# Refining a nanobody against a cyanobacterial MpsC domain protein

The starting design was a nanobody (VHH) modelled against a Na+-translocating membrane potential-generating system MpsC domain-containing protein from Cyanobacteriota. All structures and outcomes here were computed, and none was checked by experiment.

Target sequence, possibly a single domain: MNSSALPTRGQLERTLSQRVQAFYRTQLGHQPSRVQCYIADGKITIVLEDSITKPEQLLMENGQEQLAEKVRSDLDKALHPQLSTMIQEIVGIKVVDIFSDATFDTGRSGTIVVLEEAPQLRESQPKRSREENAGVSDE

Starting nanobody: QVQLVESGGGLVQPGRSLRLSCAASGYIFSAAWLAWYRQAPGKQRELVASIDGDGDGYYADSVKGRFTISRDNGKNTVYLQMNSLKPEDTAVYYCNVINSNYWGQGTQVTVSS

Predicted complex (target, then binder):
């Protein structure tokens, strides 16, 4: 099969990261400082750094942690349909499930997207001098 | 829903050029990867070219240097400029949103002397 014209995993991941970052800026008025998207088979993991909005931070600072958590949960539920649509348009595969959680202590948010099937991707080319320095460090 | 309509195919002599168009109706997000596939009689459909949301094109080895993919997001249209056509380029050409089930009806390209 000719794979030269298929997107690589990295290309789709970069597009997803850029569009997710813009999505949160547009929808919540707060741009995460970093968005990382990982595609593994039929799943996408999205990690946001610095994802807590100023109103949520204010609630936390005033001891209203349970309300801040409720606000985050309700915002995520409200945003999931639009996020799912955007992801489907980028990867071309139907989103069949999506769920999120956040930790206020570190300001991170995580989302798992389940796709109906794995997207077709171009296989990575072996690197020049592909010694596996990470043979025991990354699995 | 997305509908894709290809046009611009025809019968041409080897060495000549054709430009295919694919008009999308409905919603196409500007970040989508758009593609041209082709299918010759009795063969499997093969990916010929794709274009990402930034407008960068990617090509099968068999068409590199001869074909150019482009897009106009304002018109929801993707194009395939086919130069130096060869008889082996004879096929029905389809546009598609990469990885999706959205396909057009195809446009026939026949390269024959």
């Amino acid at each position: 099969m000719n794979s030269s014209a298929l997107p690589t995993r990295g290309q789709l991941e970069r597009t997803l990261s850029q569009r997710v970052q813009a999505f949160y800026r547009t929808q919540l008025g707060h741009q995460p400082s970093r968005v990382q998207c990982y595609i593994a088979d039929g799943k996408i993991t999205i990690v946001l750094e610095d994802s807590i909005t100023k109103p949520e931070q204010l609630l936390m600072e005033n001891g209203q942690e349970q309300l801040a958590e409720k606000v985050r949960s309700d915002l995520d539920k409200a945003l999931h349909p639009q996020l799912s649509t955007m992801i489907q348009e980028i990867v071309g595969i139907k989103v069949v499930d999506i769920f999120s959680d956040a930790t206020f202590d570190t300001g991170r948010s995580g989302t798992i997207v389940v796709l109906e099937e794995a997207p077709q991707l171009r296989e990575s080319q072996p690197k020049r001098s592909r010694e596996e320095n990470a043979g025991v460090s990354d699995e | 829903q997305v509908q894709l309509v290809e046009s611009g195919g025809g019968l041409v002599q080897p060495g000549r050029s054709l430009r295919l168009s694919c008009a999308a109706s409905g919603y196409i997000f500007s970040a989508a990867w758009l593609a041209w596939y082709r299918q010759a009689p009795g063969k499997q459909r093969e990916l010929v070219a794709s274009i990402d949301g930034d407008g960068d094109g990617y090509y099968a080895d068999s068409v590199k240097g001869r074909f150019t993919i482009s897009r106009d997001n304002g018109k929801n249209t993707v194009y395939l400029q086919m130069n130096s056509l060869k008889p082996e380029d004879t096929a029905v050409y389809y546009c598609n949103v990469i990885n999706s089930n959205y396909w057009g009806q195809g446009t026939q390209v026949t390269v024959s002397s």

Residues are numbered sequentially along each chain, without an antibody numbering scheme. The nanobody's CDR1 lay against helical target residues, including R19, E89 and I90, with its W33 resting on P7, Q11 and L12. CDR2 and framework L47 met the target's N-terminal loop around A5, while CDR3 reached P7, V91 to I93, P119 and Q120.

Each design was made from, and compared with, the best so far, called the working design. Replaced residues always belong to the nanobody, and their contact partners to the target.

## Design 1

F29->Y, S30->V and A32->L were combined in CDR1. S30 had hydrogen-bonded to R19, A32 had grazed E89, and F29 had no lasting contact. The calculation strongly disfavored the design and gave it no reliable pose. Valine cannot make serine's side-chain hydrogen bond, but the three effects could not be separated.

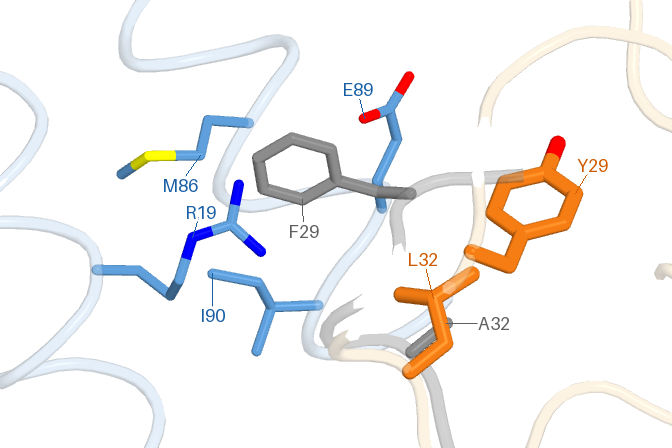
F29->Y and A32->L near target R19, E89 and I90, with old side chains gray, new ones orange and target residues blue. Here and below, any dashes link polar atoms that lie close in one sampled model; a bond that most other predictions lack is treated as absent in the text.

## Design 2

Next came S50->L, N99->L and S100->L. S50 had hydrogen-bonded to the backbone of A5, and S100 had rested on G92. N99 had bonded to the backbones of V91 and Q120 amid G92, I93 and P119. The design ranked worse, with its placement uncertain. Leucine's side chain has no polar group, so it probably could not satisfy those backbone partners.

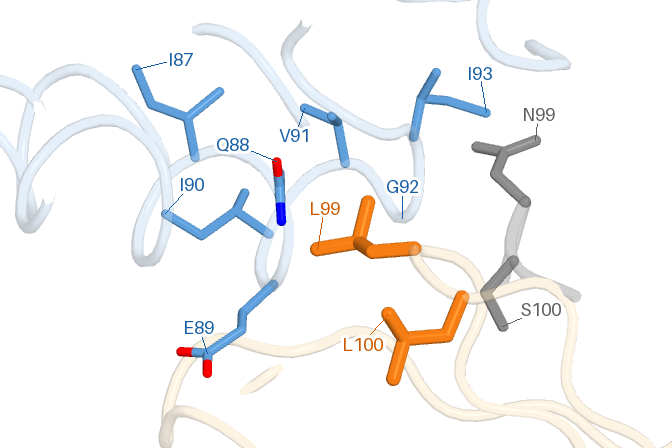
N99->L and S100->L, laid onto the earlier pose, near target I90, V91, G92 and I93.

## Design 3

S30->K, S50->R and Y58->N replaced the partners of R19, A5 and Q11, respectively. The predicted effect was strongly negative, and no dependable binding mode emerged. Lysine may have repelled R19, arginine may have crowded A5, and asparagine lacked the ring that had covered A5 and Q11.

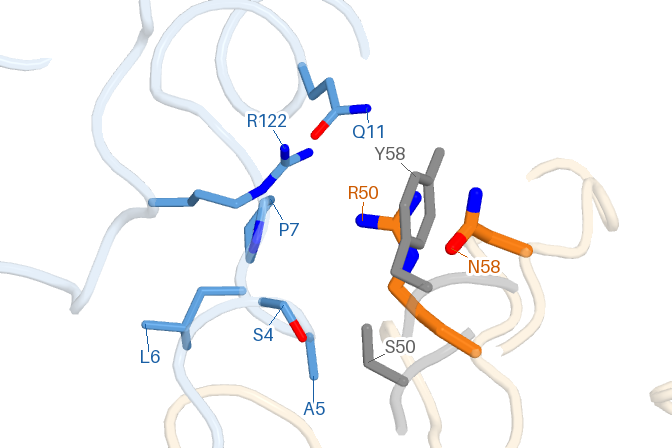
S50->R and Y58->N near target A5, L6, P7 and Q11.

## Design 4

F29->Y was paired with Y58->W and I98->V. F29 had no steady partner, Y58 had lain against A5 and hydrogen-bonded to Q11, and I98 had touched P7. This combination ranked far worse and could not be placed with confidence. Losing the tyrosine hydroxyl or shrinking the contact with P7 might have contributed.

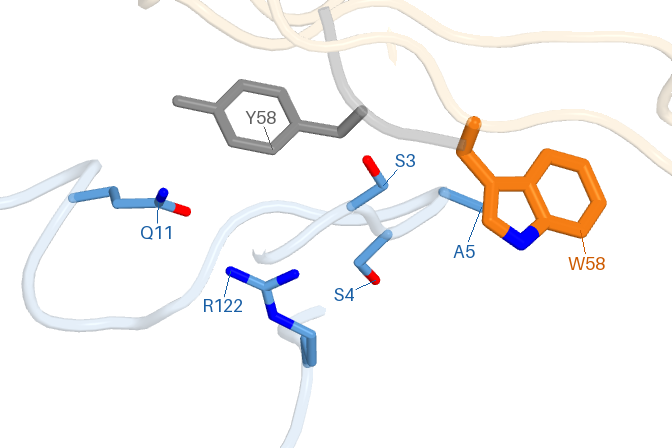
Y58->W near target S4, A5 and Q11.

## Design 5

Y58->F, I98->E and S100->N altered the residues facing Q11, P7 and G92, respectively. The calculation predicted marked destabilization and left the pose unresolved. Phenylalanine cannot hydrogen-bond to Q11 as tyrosine did, and glutamate is an unlikely match for a nonpolar proline ring.

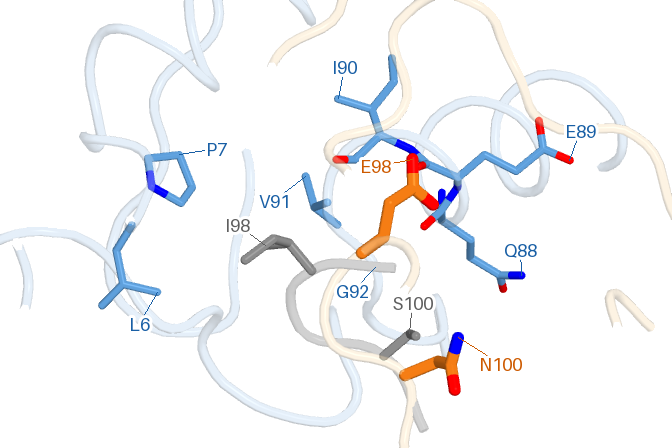
I98->E and S100->N, laid onto the earlier pose, near target P7, V91 and G92.

## Design 6

Y27->F removed just the hydroxyl from a CDR1 ring lying against E89. The predicted effect was negative. F27 still met E89, but S30 lost its hydrogen bond to R19, and N99 lost its bond to V91 and its contact with G92. The cost may have come from a small shift of the whole interface.

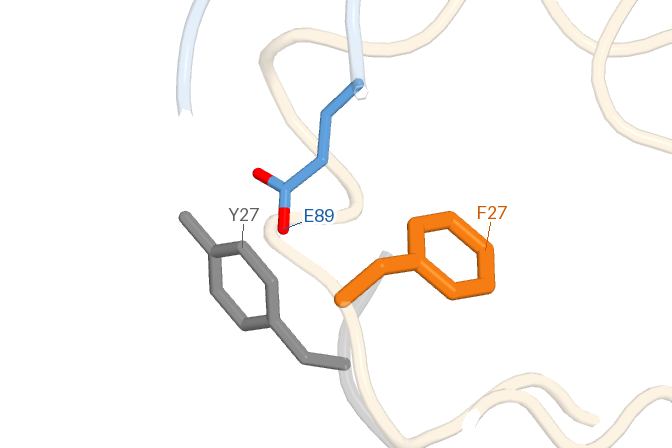
Y27->F beside target E89.

## Design 7

Y27->R, S50->M and N99->F changed the contact with E89 and the side chains bonded to the backbones of A5, V91 and Q120. The design was disfavored, and its orientation on the target was unclear. Arginine could in principle pair with E89, but two small polar residues had become larger nonpolar ones, a plausible liability.

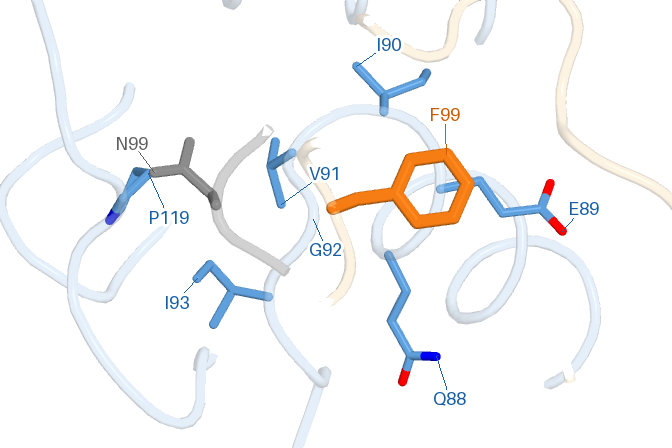
N99->F, laid onto the earlier pose, near target V91, G92, I93 and P119.

## Design 8

N99->Q lengthened the side chain bonded to V91 and Q120 by one methylene. The design ranked far worse and had no trustworthy pose. Because the amide was retained, this single replacement suggested that the site depends on asparagine's exact reach as well as its polarity.

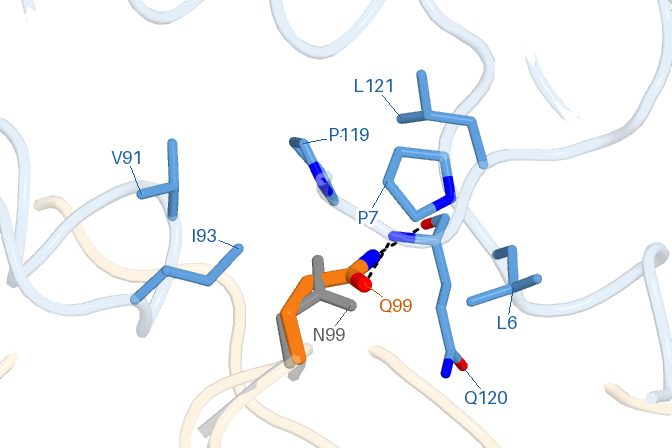
N99->Q near target V91, I93, P119 and Q120.

## Design 9

Y27->L exchanged the aromatic ring against E89 for a branched aliphatic group. This was predicted to destabilize the complex, and the nanobody's position became uncertain. A flat ring may cover E89 better than leucine can.

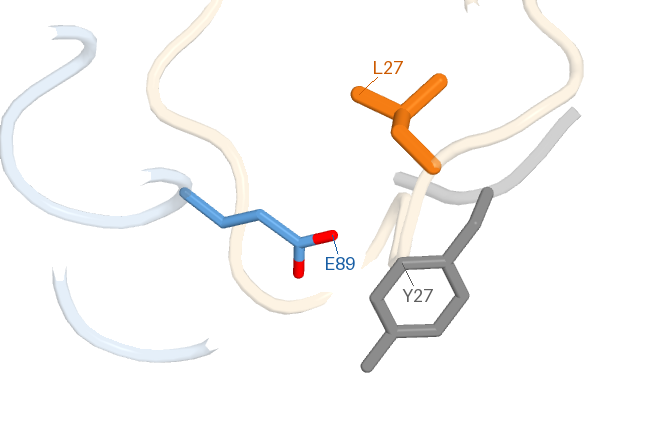
Y27->L beside target E89.

## Design 10

A31->D put a carboxylate where alanine had touched I90. The calculation favored it, and it became the working design. D31 kept the I90 contact and formed a salt bridge with R19. That pairing apparently outweighed both the nearby negative charge of E89 and the loss of the S30 hydrogen bond to R19.

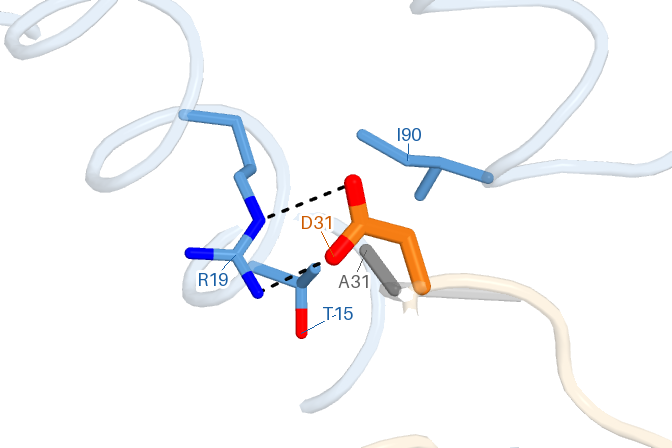
A31->D near target T15, R19 and I90.

## Design 11

F29->S, D54->E and Y59->N followed. F29 and D54 had no steady partners, and Y59 had bonded to S4 through its own backbone. The design ranked better, so all three were carried forward.

S29 now touched E89, N59 kept the backbone bond, and E54 made no lasting contact. D31 gained contact with T15 and no longer sat close to the charge of E89. CDR1 may have settled more comfortably, though no replacement could be credited alone.

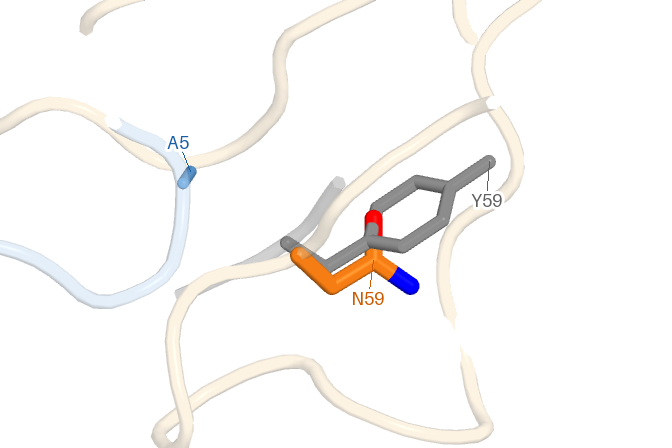
Y59->N beside target A5.

## Design 12

N101->G removed a CDR3 side chain that had no stable contact with the target. The predicted effect was negative. G101 made no contact either, so the interface offered no explanation, although glycine may have loosened the loop.

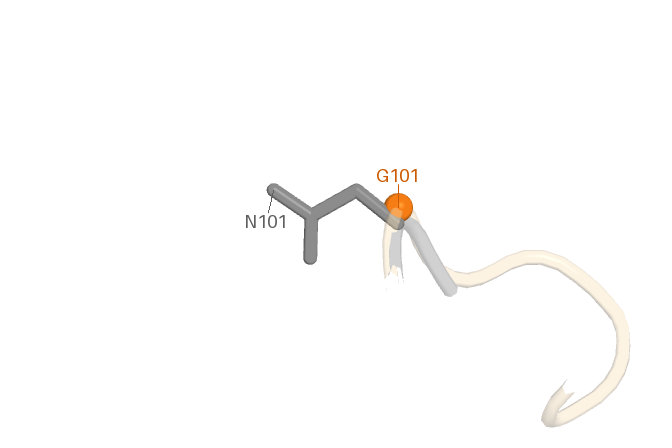
N101->G, with no target residue close enough to be drawn.

## Design 13

Y27->F, A32->T and N59->R were tried together. Y27 had leaned on E89, A32 had brushed it, and N59 had made the backbone bond to S4. The design was strongly disfavored. T32 gained a hydrogen bond to the backbone of E89 and R59 kept the S4 bond, while F27 only skimmed E89. These modest changes did not explain so large a drop.

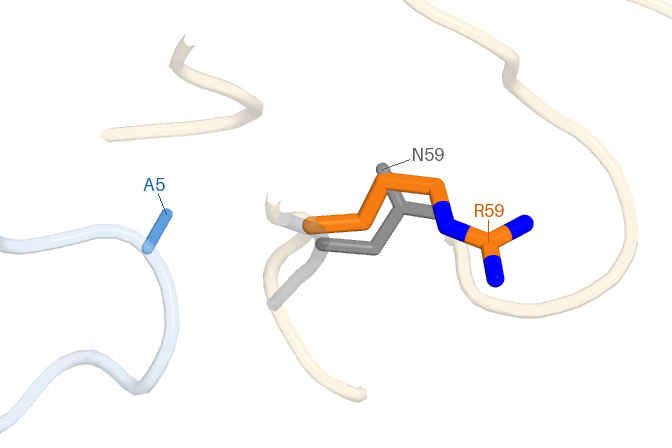
N59->R beside target A5.

## Design 14

G55->D added a charge at a CDR2 position with no steady target contact. It ranked worse. D55 found no partner, so the contacts gave no reason. The loop may need a backbone shape that glycine adopts more easily.

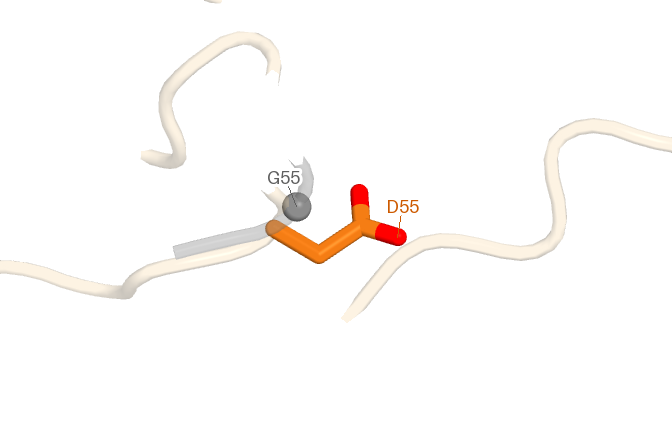
G55->D, with no target residue close enough to be drawn.

## Design 15

Y27->T, E54->A and I98->T shrank the side chains facing E89 and P7, along with E54, which had no regular partner. The predicted effect was strongly negative, with no credible pose. The threonines probably offered too little nonpolar surface, though their effects were not isolated.

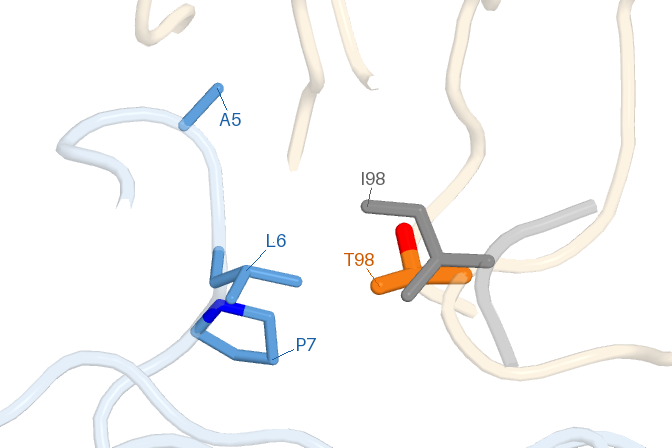
I98->T near target A5, L6 and P7.

## Design 16

D56->Q and N101->K changed residues without steady contacts, while N59->Y restored tyrosine at the position bonded to S4. The calculation disfavored the set. Q56 remained unengaged, K101 only grazed E116, and Y59 brushed S4 and A5 without the backbone bond. S50 also stopped packing against A5, suggesting a looser fit along the N-terminal loop.

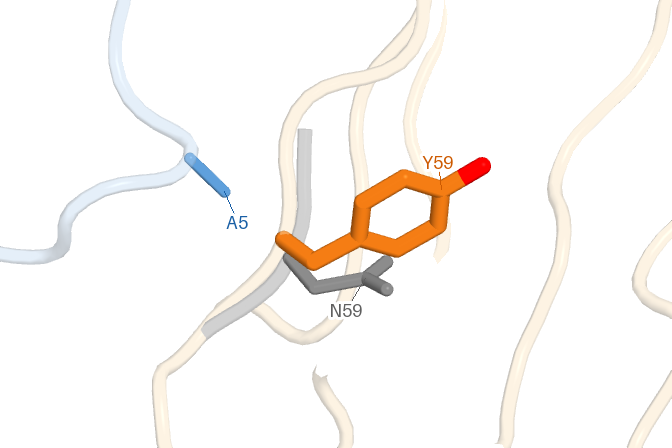
N59->Y beside target A5.

## Design 17

Y27->F and S29->D replaced two residues touching E89, and I98->L reshaped the one against P7. The combination was predicted to stabilize the complex and became the working design.

F27 and L98 kept their partners, and framework D61 gained a hydrogen bond to S4. D29 lay against E89 and I90 and formed a salt bridge with R19. That bridge plausibly outweighed repulsion from E89, but its effect was not isolated. Y27->F had been disfavored alone in design 6, so it may simply have been tolerated here.

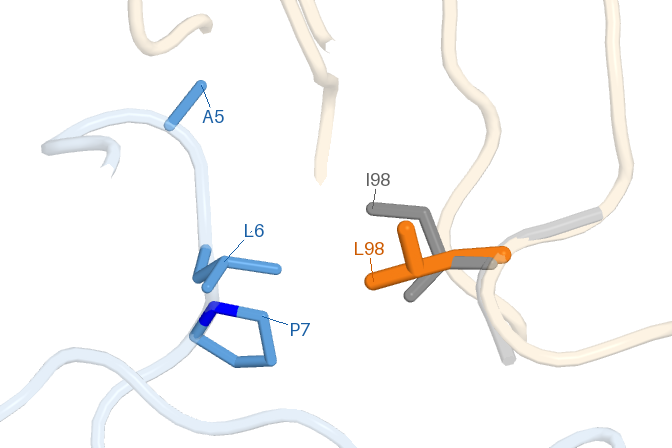
I98->L near target A5, L6 and P7.

## Design 18

D29->F, D31->A and N59->Y restored starting residues at the two positions paired with R19 and the one bonded to S4. The design ranked far worse, and its pose could not be established. Removing both carboxylates was the likeliest cause, although position 59 changed too.

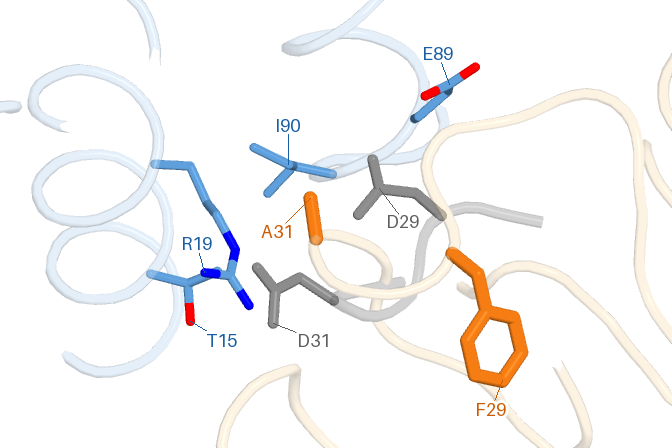
D31->A and D29->F near target T15, R19, E89 and I90.

## The final design

Design 17 was the best overall, ranking far better than the start with a confidently predicted interface. It carried Y27->F, F29->D (by way of serine), A31->D, D54->E, Y59->N and I98->L.

Final nanobody: QVQLVESGGGLVQPGRSLRLSCAASGFIDSDAWLAWYRQAPGKQRELVASIDGEGDGYNADSVKGRFTISRDNGKNTVYLQMNSLKPEDTAVYYCNVLNSNYWGQGTQVTVSS

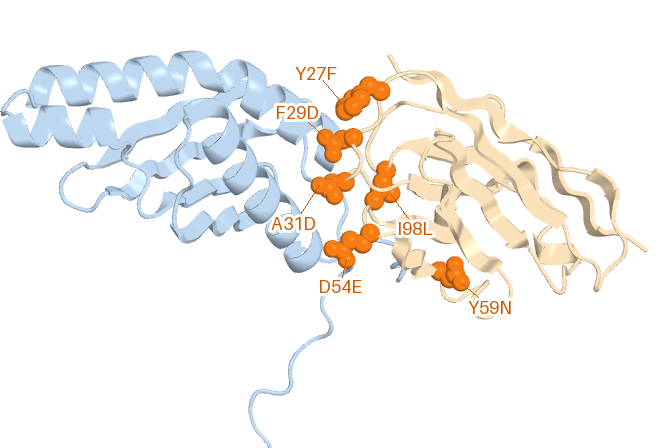
The final complex, with the target pale blue, the nanobody pale orange and side chains that differ from the start as orange spheres.

## What this target wants

The predictions favored negative charge facing the target's R19, supplied by nanobody D31 and D29, even with the target's E89 nearby. They also favored asparagine at nanobody position 99, bonded to the backbones of target V91 and Q120. The single replacements at 31 and 99 gave the clearest evidence.

Elsewhere, the better-ranked nanobodies kept an aromatic ring at 27 against E89, leucine or isoleucine at 98 against P7, and serine at 50 and tyrosine at 58 for hydrogen bonds to A5 and Q11. Small S100 stayed against G92. Support for positions 50, 58, 98 and 100 came only from combined replacements. W33 and L47 packed against the target but were never varied.

The calculations argued against lengthening N99, putting bulky groups at 50 or 99, losing the ring at 27, or removing both aspartates facing R19. They also disfavored G55->D and N101->G, so nanobody positions without target contacts should not be assumed free to change.